User: The target is a bacterial carbonic anhydrase: MSLKRVAGKSDIRELHRETPIADWLRYHNLWEGPHSYEAPKLLIVTCMDYRIHLHVPERFAYVLRLAGANLRHREFDLACVLAFAGIRHVCLVGHTDCAMESLKDKREVFASGLQRVGGWSKTGAELQFDLCAPRLNLPNVIDFILFEGAWLERRFPGILVAPLIYDVKDGALYQIVRQS

The starting binder is: DDYDEEYYRKEYKKQLEAVLKAAERLKKTKTLTPIERDFAVSPAREFIRWYAANFGDDPDDLLAFL

A model of the two together, with the target as the first chain:
């Protein structure tokens, strides 16, 4: 798999071109389109990493910021947005240099930090990590976003999910494409 | 269709095995407060249910570790 920067409408996958997904890709990368909307058209799910600076028109989108863009304990938040706002389009946005890709290697750093800052016992901090970290560790953010996007569409058959990557170096959105 | 489901099935199985191993340690641990224990157990329980629903394992056997 490789990444393709969206530099114009012709770069956008045909499946997404006539949807709010394309509207966001053009606005975010190119500053094209309306600066405000009457009501939200999109849900954006991405990481809480402070380096992510989203460009979003006023009233255009709901935004969820979660470690690694991982929705596996926030399904009700997602369902609320779909049900109450009538949202049918979701951008699931991972990012480059994602710390969650190496979470499994950070047990000692986590345990030490939680003891110092959080006041937990060593044993408690280690168990918190051991029970919770495996499901949050991303083996590869690109493959994770693709799998979760397909899973979300199976879970909610009426929605369309665009798996995307935000590059922290240039601040642009990229599509995930097959290498030819 | 742009992802390798068999690769991800193996990866999630590794995650499950790590969680179950930690659950065995949790059962042997006597020094956690009830809040610390619940904070660790609740997300692990939710992951196990998600895993069983997506990959066909019996959740009751897996949940017994918590």
């Amino acid at each position: 798999m490789s990444l393709k920067r969206v530099a114009g409408k012709s770069d956008i996958r045909e499946l997404h071109r006539e949807t709010p997904i394309a509207d966001w890709l053009r606005y975010h990368n190119l500053w094209e389109g309306p600066h405000s909307y009457e009501a939200p058209k999109l849900l954006i799910v991405t990481c809480m990493d402070y380096r992510i600076h989203l460009h979003v028109p006023e009233r255009f989108a709901y935004v969820l910021r979660l470690a690694g863009a991982n929705l596996r304990h926030r399904e009700f938040d997602l369902a609320c947005v779909l049900a109450f706002a009538g949202i049918r389009h979701v951008c699931l946005v991972g990012h480059t240099d994602c710390a969650m890709e190496s979470l499994k290697d950070k047990r000692e750093v986590f345990a030490s930090g939680l003891q110092r800052v959080g006041g937990w016992s060593k044993t408690g901090a280690e168990l918190q990590f051991d029970l919770c970290a495996p499901r949050l560790n991303l083996p590869n953010v690109i493959d994770f976003i693709l799998f979760e996007g397909a899973w979300l569409e199976r879970r909610f058959p009426g929605i369309l999910v665009a798996p995307l990557i935000y590059d922290v170096k240039d601040g642009a959105l990229y599509q995930i494409v097959r290498q030819s | 269709d742009d992802y390798d489901e068999e690769y991800y099935r193996k990866e999630y199985k590794k995650q499950l095995e790590a969680v179950l191993k930690a659950a065995e340690r949790l059962k042997k641990t006597k020094t956690l407060t009830p809040i610390e224990r619940d904070f660790a157990v609740s997300p692990a329980r939710e992951f196990i249910r998600w895993y069983a629903a997506n990959f066909g394992d019996d959740p009751d056997d897996l949940l017994a570790f918590l």

Model: Every structure and binding outcome here is a computer prediction, not a measurement.

User: The first step is R25I+E36K, in the binder's first and second helices respectively. What happens?

Model: The starting binder has no reliable placement on the target, so neither old residue has known contacts. Predicted affinity decreases. The variant cannot be placed either, leaving no structural explanation, and the start remains the working design.

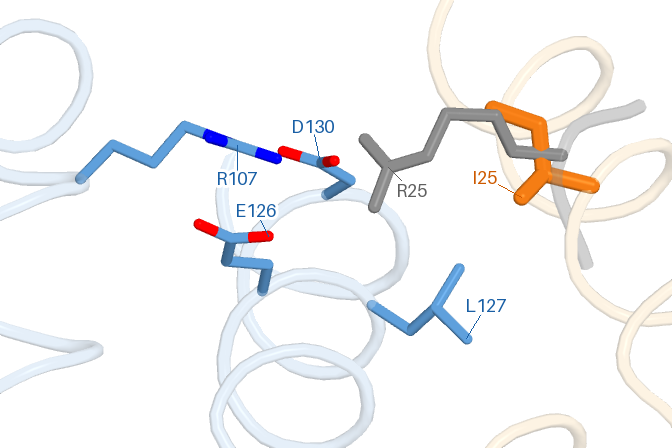
R25I near target R107, E126, L127 and D130, with the old side chain gray, the new one orange and target residues blue. Throughout, dashed lines are the polar contacts of just the one model drawn; a bond that most other predictions lack is treated as absent in the text.

User: What about Y8V+I35F, again one edit in each helix, with no known contacts to lose?

Model: Predicted affinity increases, and both edits enter the working design. The binder now has a defined position: V8 rests against target D143 and F147, while F35 grazes target W120. A compact hydrophobic side chain may suit the surface around F147, though neither edit is tested alone.

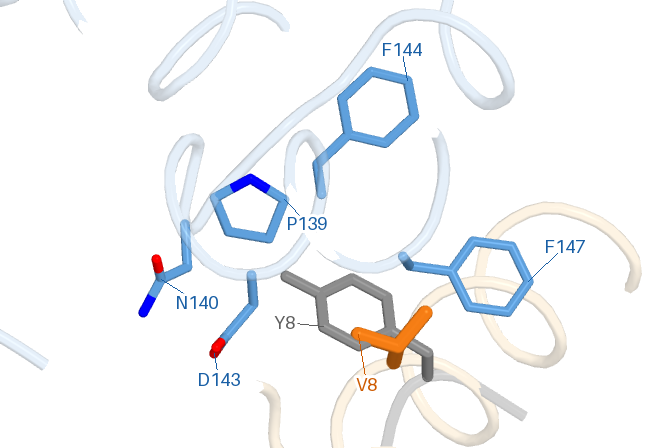
Y8V with target P139, N140, D143, F144 and F147.

User: Next is R49E+N54R, in the second helix. R49 has no consistent partner, while N54 lies against target W151 and hydrogen-bonds to it.

Model: The pair decreases predicted affinity and is dropped. The binder's placement becomes uncertain. Losing the asparagine's bond to W151 could matter, but so could the charge reversal at 49.

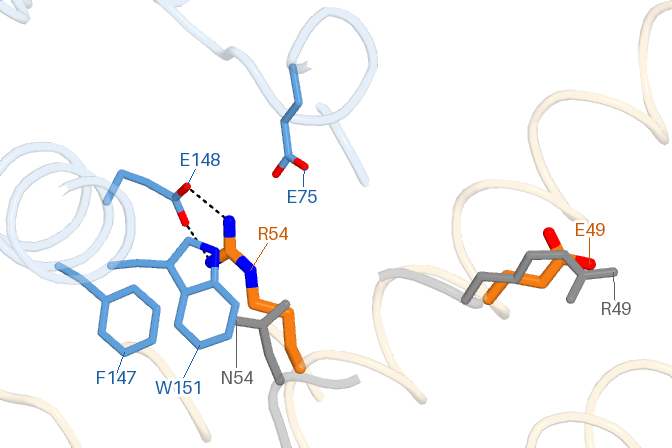
N54R and R49E with target E75, F147, E148 and W151.

User: And A53E+N54R? A53 makes no lasting contact, and its neighbor N54 is the partner of target W151.

Model: Predicted affinity decreases here too, so the working design stands. Again no dependable complex emerges. Suspicion falls on the shared N54R, although this step does not isolate it.

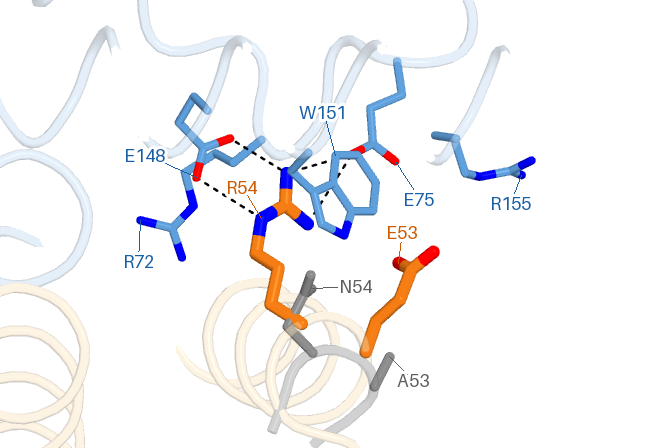
N54R and A53E with target R72, E75, E148, W151 and R155.

User: How does F39Y+W50L fare? In the second helix, F39 touches target W120 and Q128, and W50 lies against target R72, F147 and W151.

Model: There is a large decrease in predicted affinity, and the edits are discarded. The binder no longer settles convincingly. Leucine probably cannot replace a broad indole ring among aromatic neighbors and an arginine, though the added hydroxyl at 39 may also contribute.

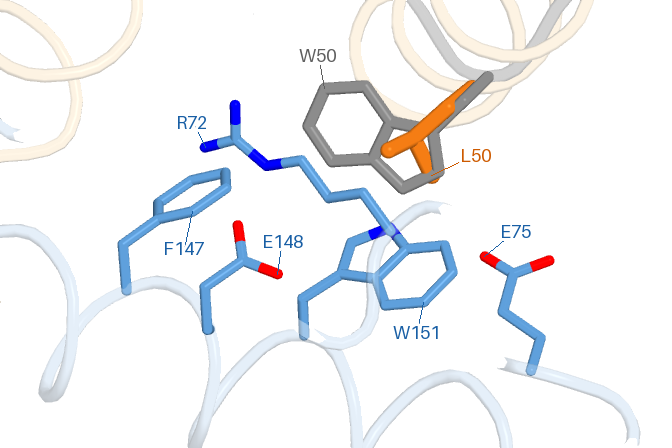
W50L with target R72, E75, F147, E148 and W151.

User: What does N54R do alone, replacing the residue bonded to target W151?

Model: It decreases predicted affinity and is not kept. This edit is enough to make the placement unreliable, which suggests that a short, neutral side chain fits here better than a long, charged one.

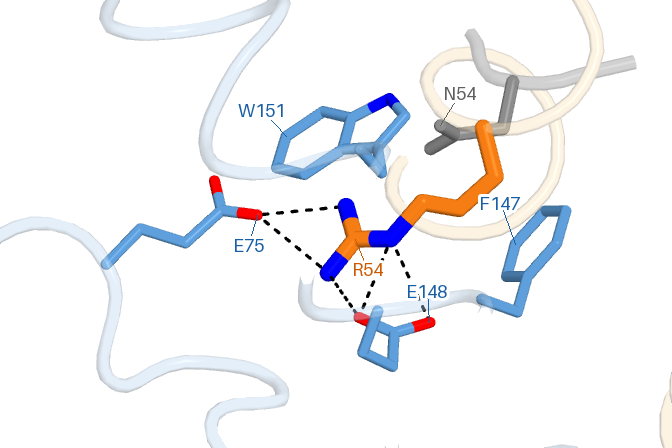
N54R with target E75, F147, E148 and W151.

User: Now V8F+P43D. V8 touches target D143 and F147, and P43, in the second helix, touches target C132.

Model: Predicted affinity is essentially unchanged, so the working design stays. F8 additionally reaches target F144. D43 keeps the C132 contact, hydrogen-bonds to target H73 and forms a salt bridge with target R135, while binder E46 loses its hydrogen bond to H73. Gains and losses may cancel.

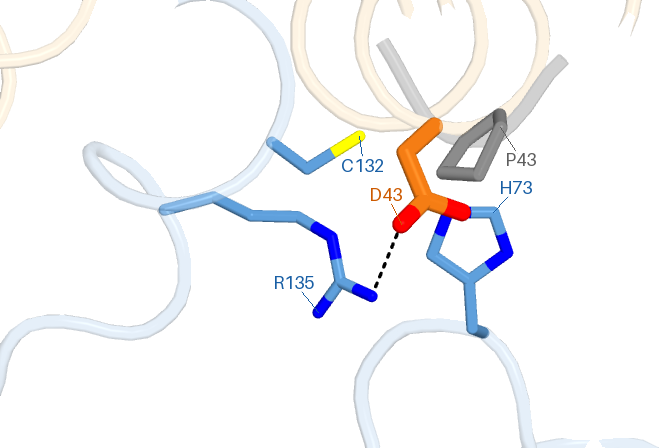
P43D with target H73, C132 and R135.

User: What about P43F+A44V? P43 meets target C132, and A44 meets target L131.

Model: With these edits predicted affinity decreases, and they are set aside. No trustworthy arrangement remains to inspect. Both add bulk, so crowding where the helix approaches the target is plausible.

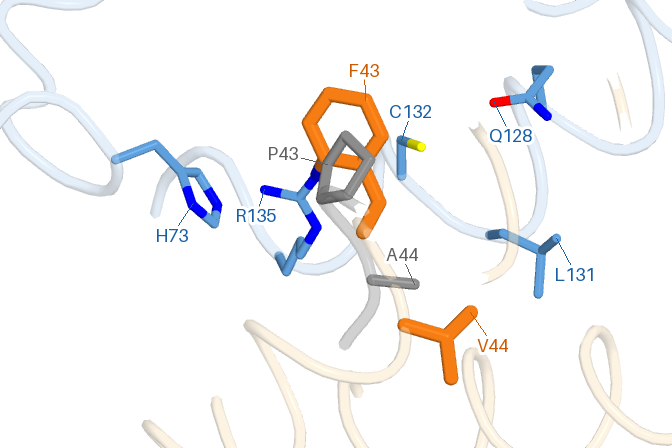
P43F and A44V with target H73, Q128, L131, C132 and R135.

User: What about A53E by itself, at a position with no regular target partner?

Model: Predicted affinity increases, and E53 joins the working design. It has no regular partner either, so the contacts do not explain the gain. The result does point to N54R as the liability in their earlier pairing.

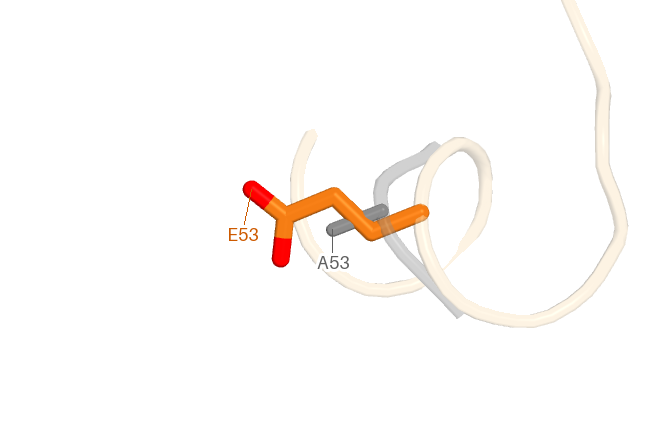
A53E, with no target residue close enough to be drawn.

User: Next comes Q15A+E46D. Q15, in the first helix, touches target P134 and hydrogen-bonds to the backbone of P134 and N137. E46 leans on target H73.

Model: The result is an increase in predicted affinity, and both are carried forward. A15 retains the P134 contact without the hydrogen bonds. D46 touches H73 and hydrogen-bonds to it, and binder V8 picks up target F144. Shorter side chains may let the helices sit more snugly, but the credit cannot be divided.

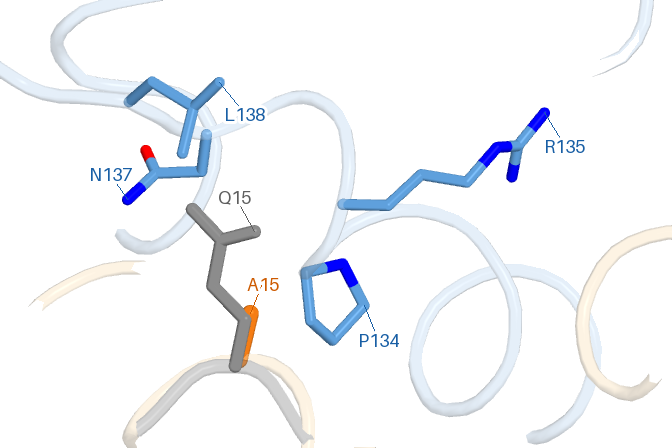
Q15A with target P134, R135, N137 and L138.

User: And V19A, one helical turn along from A15? The valine sits against target L131 and P134.

Model: Predicted affinity decreases, so V19 stays. Alanine only skims target D130, L131 and P134. The valine's branches likely fill a hydrophobic space that a methyl group leaves partly empty.

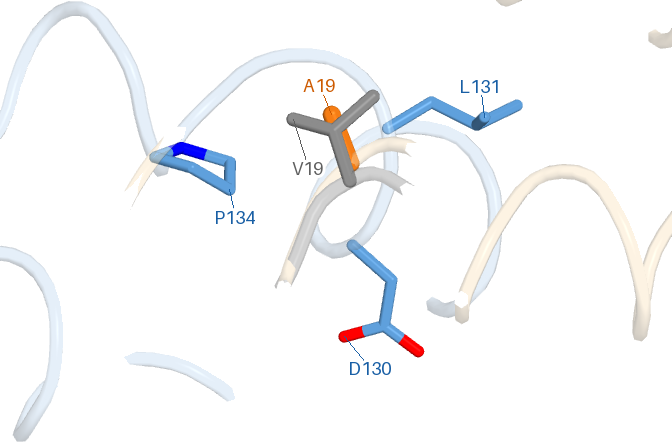
V19A with target D130, L131 and P134.

User: How about K21A+N54R? K21, in the first helix, has no persistent contact, and N54 hydrogen-bonds to target W151.

Model: Predicted affinity decreases sharply, and neither is kept. A21 also stays clear of the target. R54 lies against W151 and forms salt bridges with target E75 and E148, but binder E53 now sits near the like-charged E75. Binder Y3 and D4 also lose target D143. Accommodating arginine may shift the binder at a cost the salt bridges cannot repay.

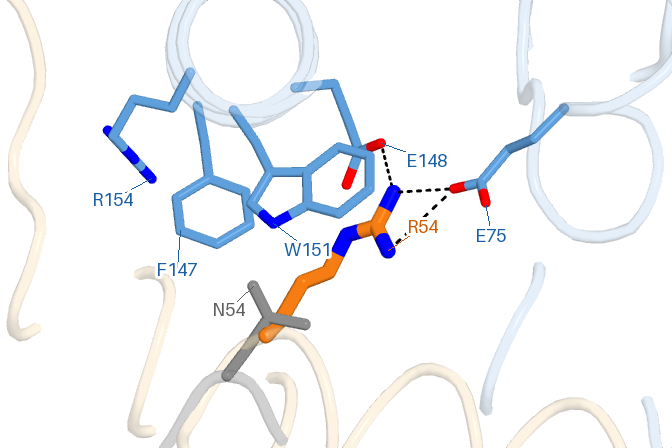
N54R with target E75, F147, E148, W151 and R154.

User: Now F39M+D46H. F39 contacts target W120 and Q128, while D46 touches and hydrogen-bonds to target H73.

Model: This pair increases predicted affinity and becomes part of the working design. M39 keeps W120 and makes a backbone hydrogen bond with Q128. H46 lies against target R72 and H73 and hydrogen-bonds to target E75. Binder L26 gains target L131, and binder S42 bonds to H73, while binder L32, F35 and E36 lose contacts with target T123, W120 and S121 respectively. Methionine's flexibility and histidine's ability to both pack and bond may each help.

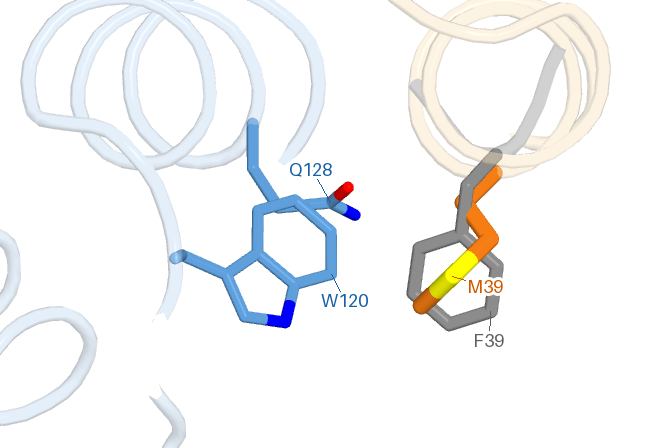
F39M with target W120 and Q128.

User: What happens with R25Y+A44Y? R25 touches target L127 and forms a salt bridge with target D130, though it is near the like-charged target R107. A44 touches target L131.

Model: Predicted affinity decreases greatly, so both are dropped. Y25 keeps L127 but not the salt bridge, and Y44 still meets L131. Binder L26 and T29 lose L131 and L127 respectively, and binder M39 loses its bond to target Q128. A ring at 44 may push the helices away, and the lost charge pair may add to the cost.

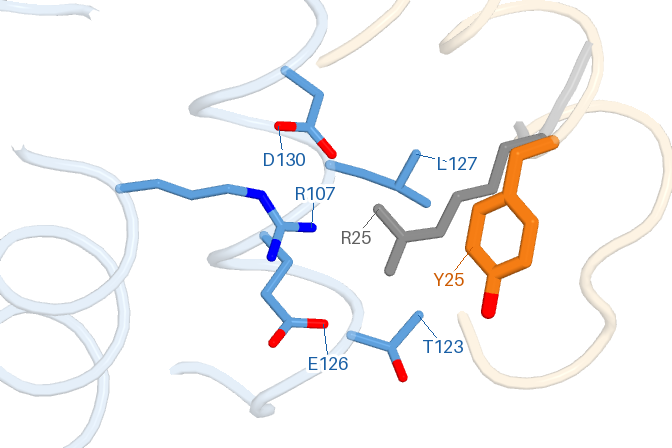
R25Y with target R107, T123, E126, L127 and D130.

User: And N54R+F55N? N54 now only brushes target F147, W151 and R154, and F55 has a faint contact with F147.

Model: A steep decrease in predicted affinity leaves the working design as it is. R54 contacts F147 and W151 and pairs with target E148, while N55 has no stable partner. Binder Y12 moves from target F144 to R72 and E148, and binder E5 gains F147. Binder A40 and S42 lose target Q128 and H73 respectively. Arginine again seems to rearrange the interface, and removing F55 might also weaken the binder's own core.

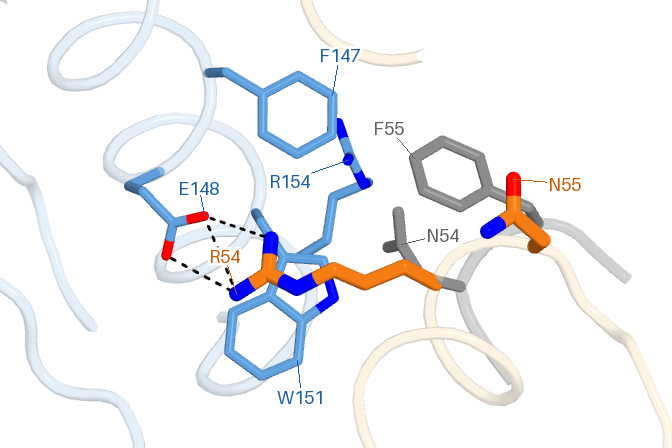
N54R and F55N with target F147, E148, W151 and R154.

User: What about V8F+E11T, both in the first helix? V8 touches target D143 and F147, and E11 touches target P139.

Model: Predicted affinity decreases, and the edits are not adopted. F8 adds target P139 and F144, and T11 keeps P139. Binder Y3 gains target A150 and R154 and binder Y7 gains P139, but binder Y12 loses F144. The new ring may displace Y12. However, V8F was part of a neutral pair earlier, so E11T could be responsible.

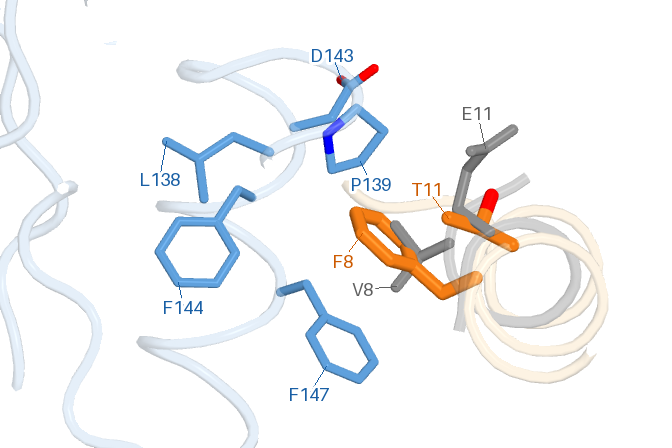
V8F and E11T with target L138, P139, D143, F144 and F147.

User: Which design comes out best overall?

Model: The one carrying Y8V+Q15A+I35F+F39M+E46H+A53E, with a confidently modelled interface and a large increase in predicted affinity over the start: DDYDEEYVRKEYKKALEAVLKAAERLKKTKTLTPFERDMAVSPARHFIRWYAENFGDDPDDLLAFL

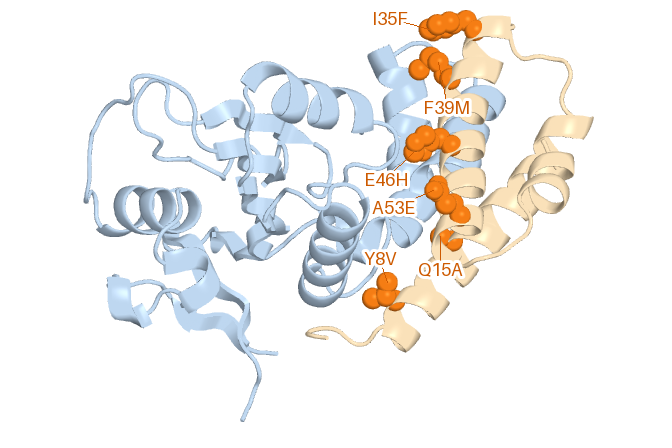
The whole final complex, with the target pale blue, the binder pale orange and side chains that differ from the start as orange spheres.

User: What does this target want from a binder?

Model: The predictions favor two helices covering a largely hydrophobic surface. Binder Y3, V8, Y12 and W50 gather around target F147, with W50 also reaching target R72 and W151. A compact hydrophobic residue suffices at 8, while 50 appears to want a large aromatic one.

Around target L127, L131 and P134, the favored binder has alanine at 15, a branched hydrophobic residue at 19, leucine at 26 and small residues at 43 and 44. Binder M39 covers target W120. For polar contacts, the best design uses R25 against target D130, S42 against target H73 and H46 against target E75. Glutamate is favored over alanine at 53 despite making no steady contact.

The clearest things to avoid are arginine at 54 and trimming 19 to alanine. Shrinking W50, adding bulk at 43 or 44 and replacing R25 also look unfavorable, though those edits appear only in pairs. New salt bridges alone are a poor guide, since the predictions favor keeping the surrounding packing intact.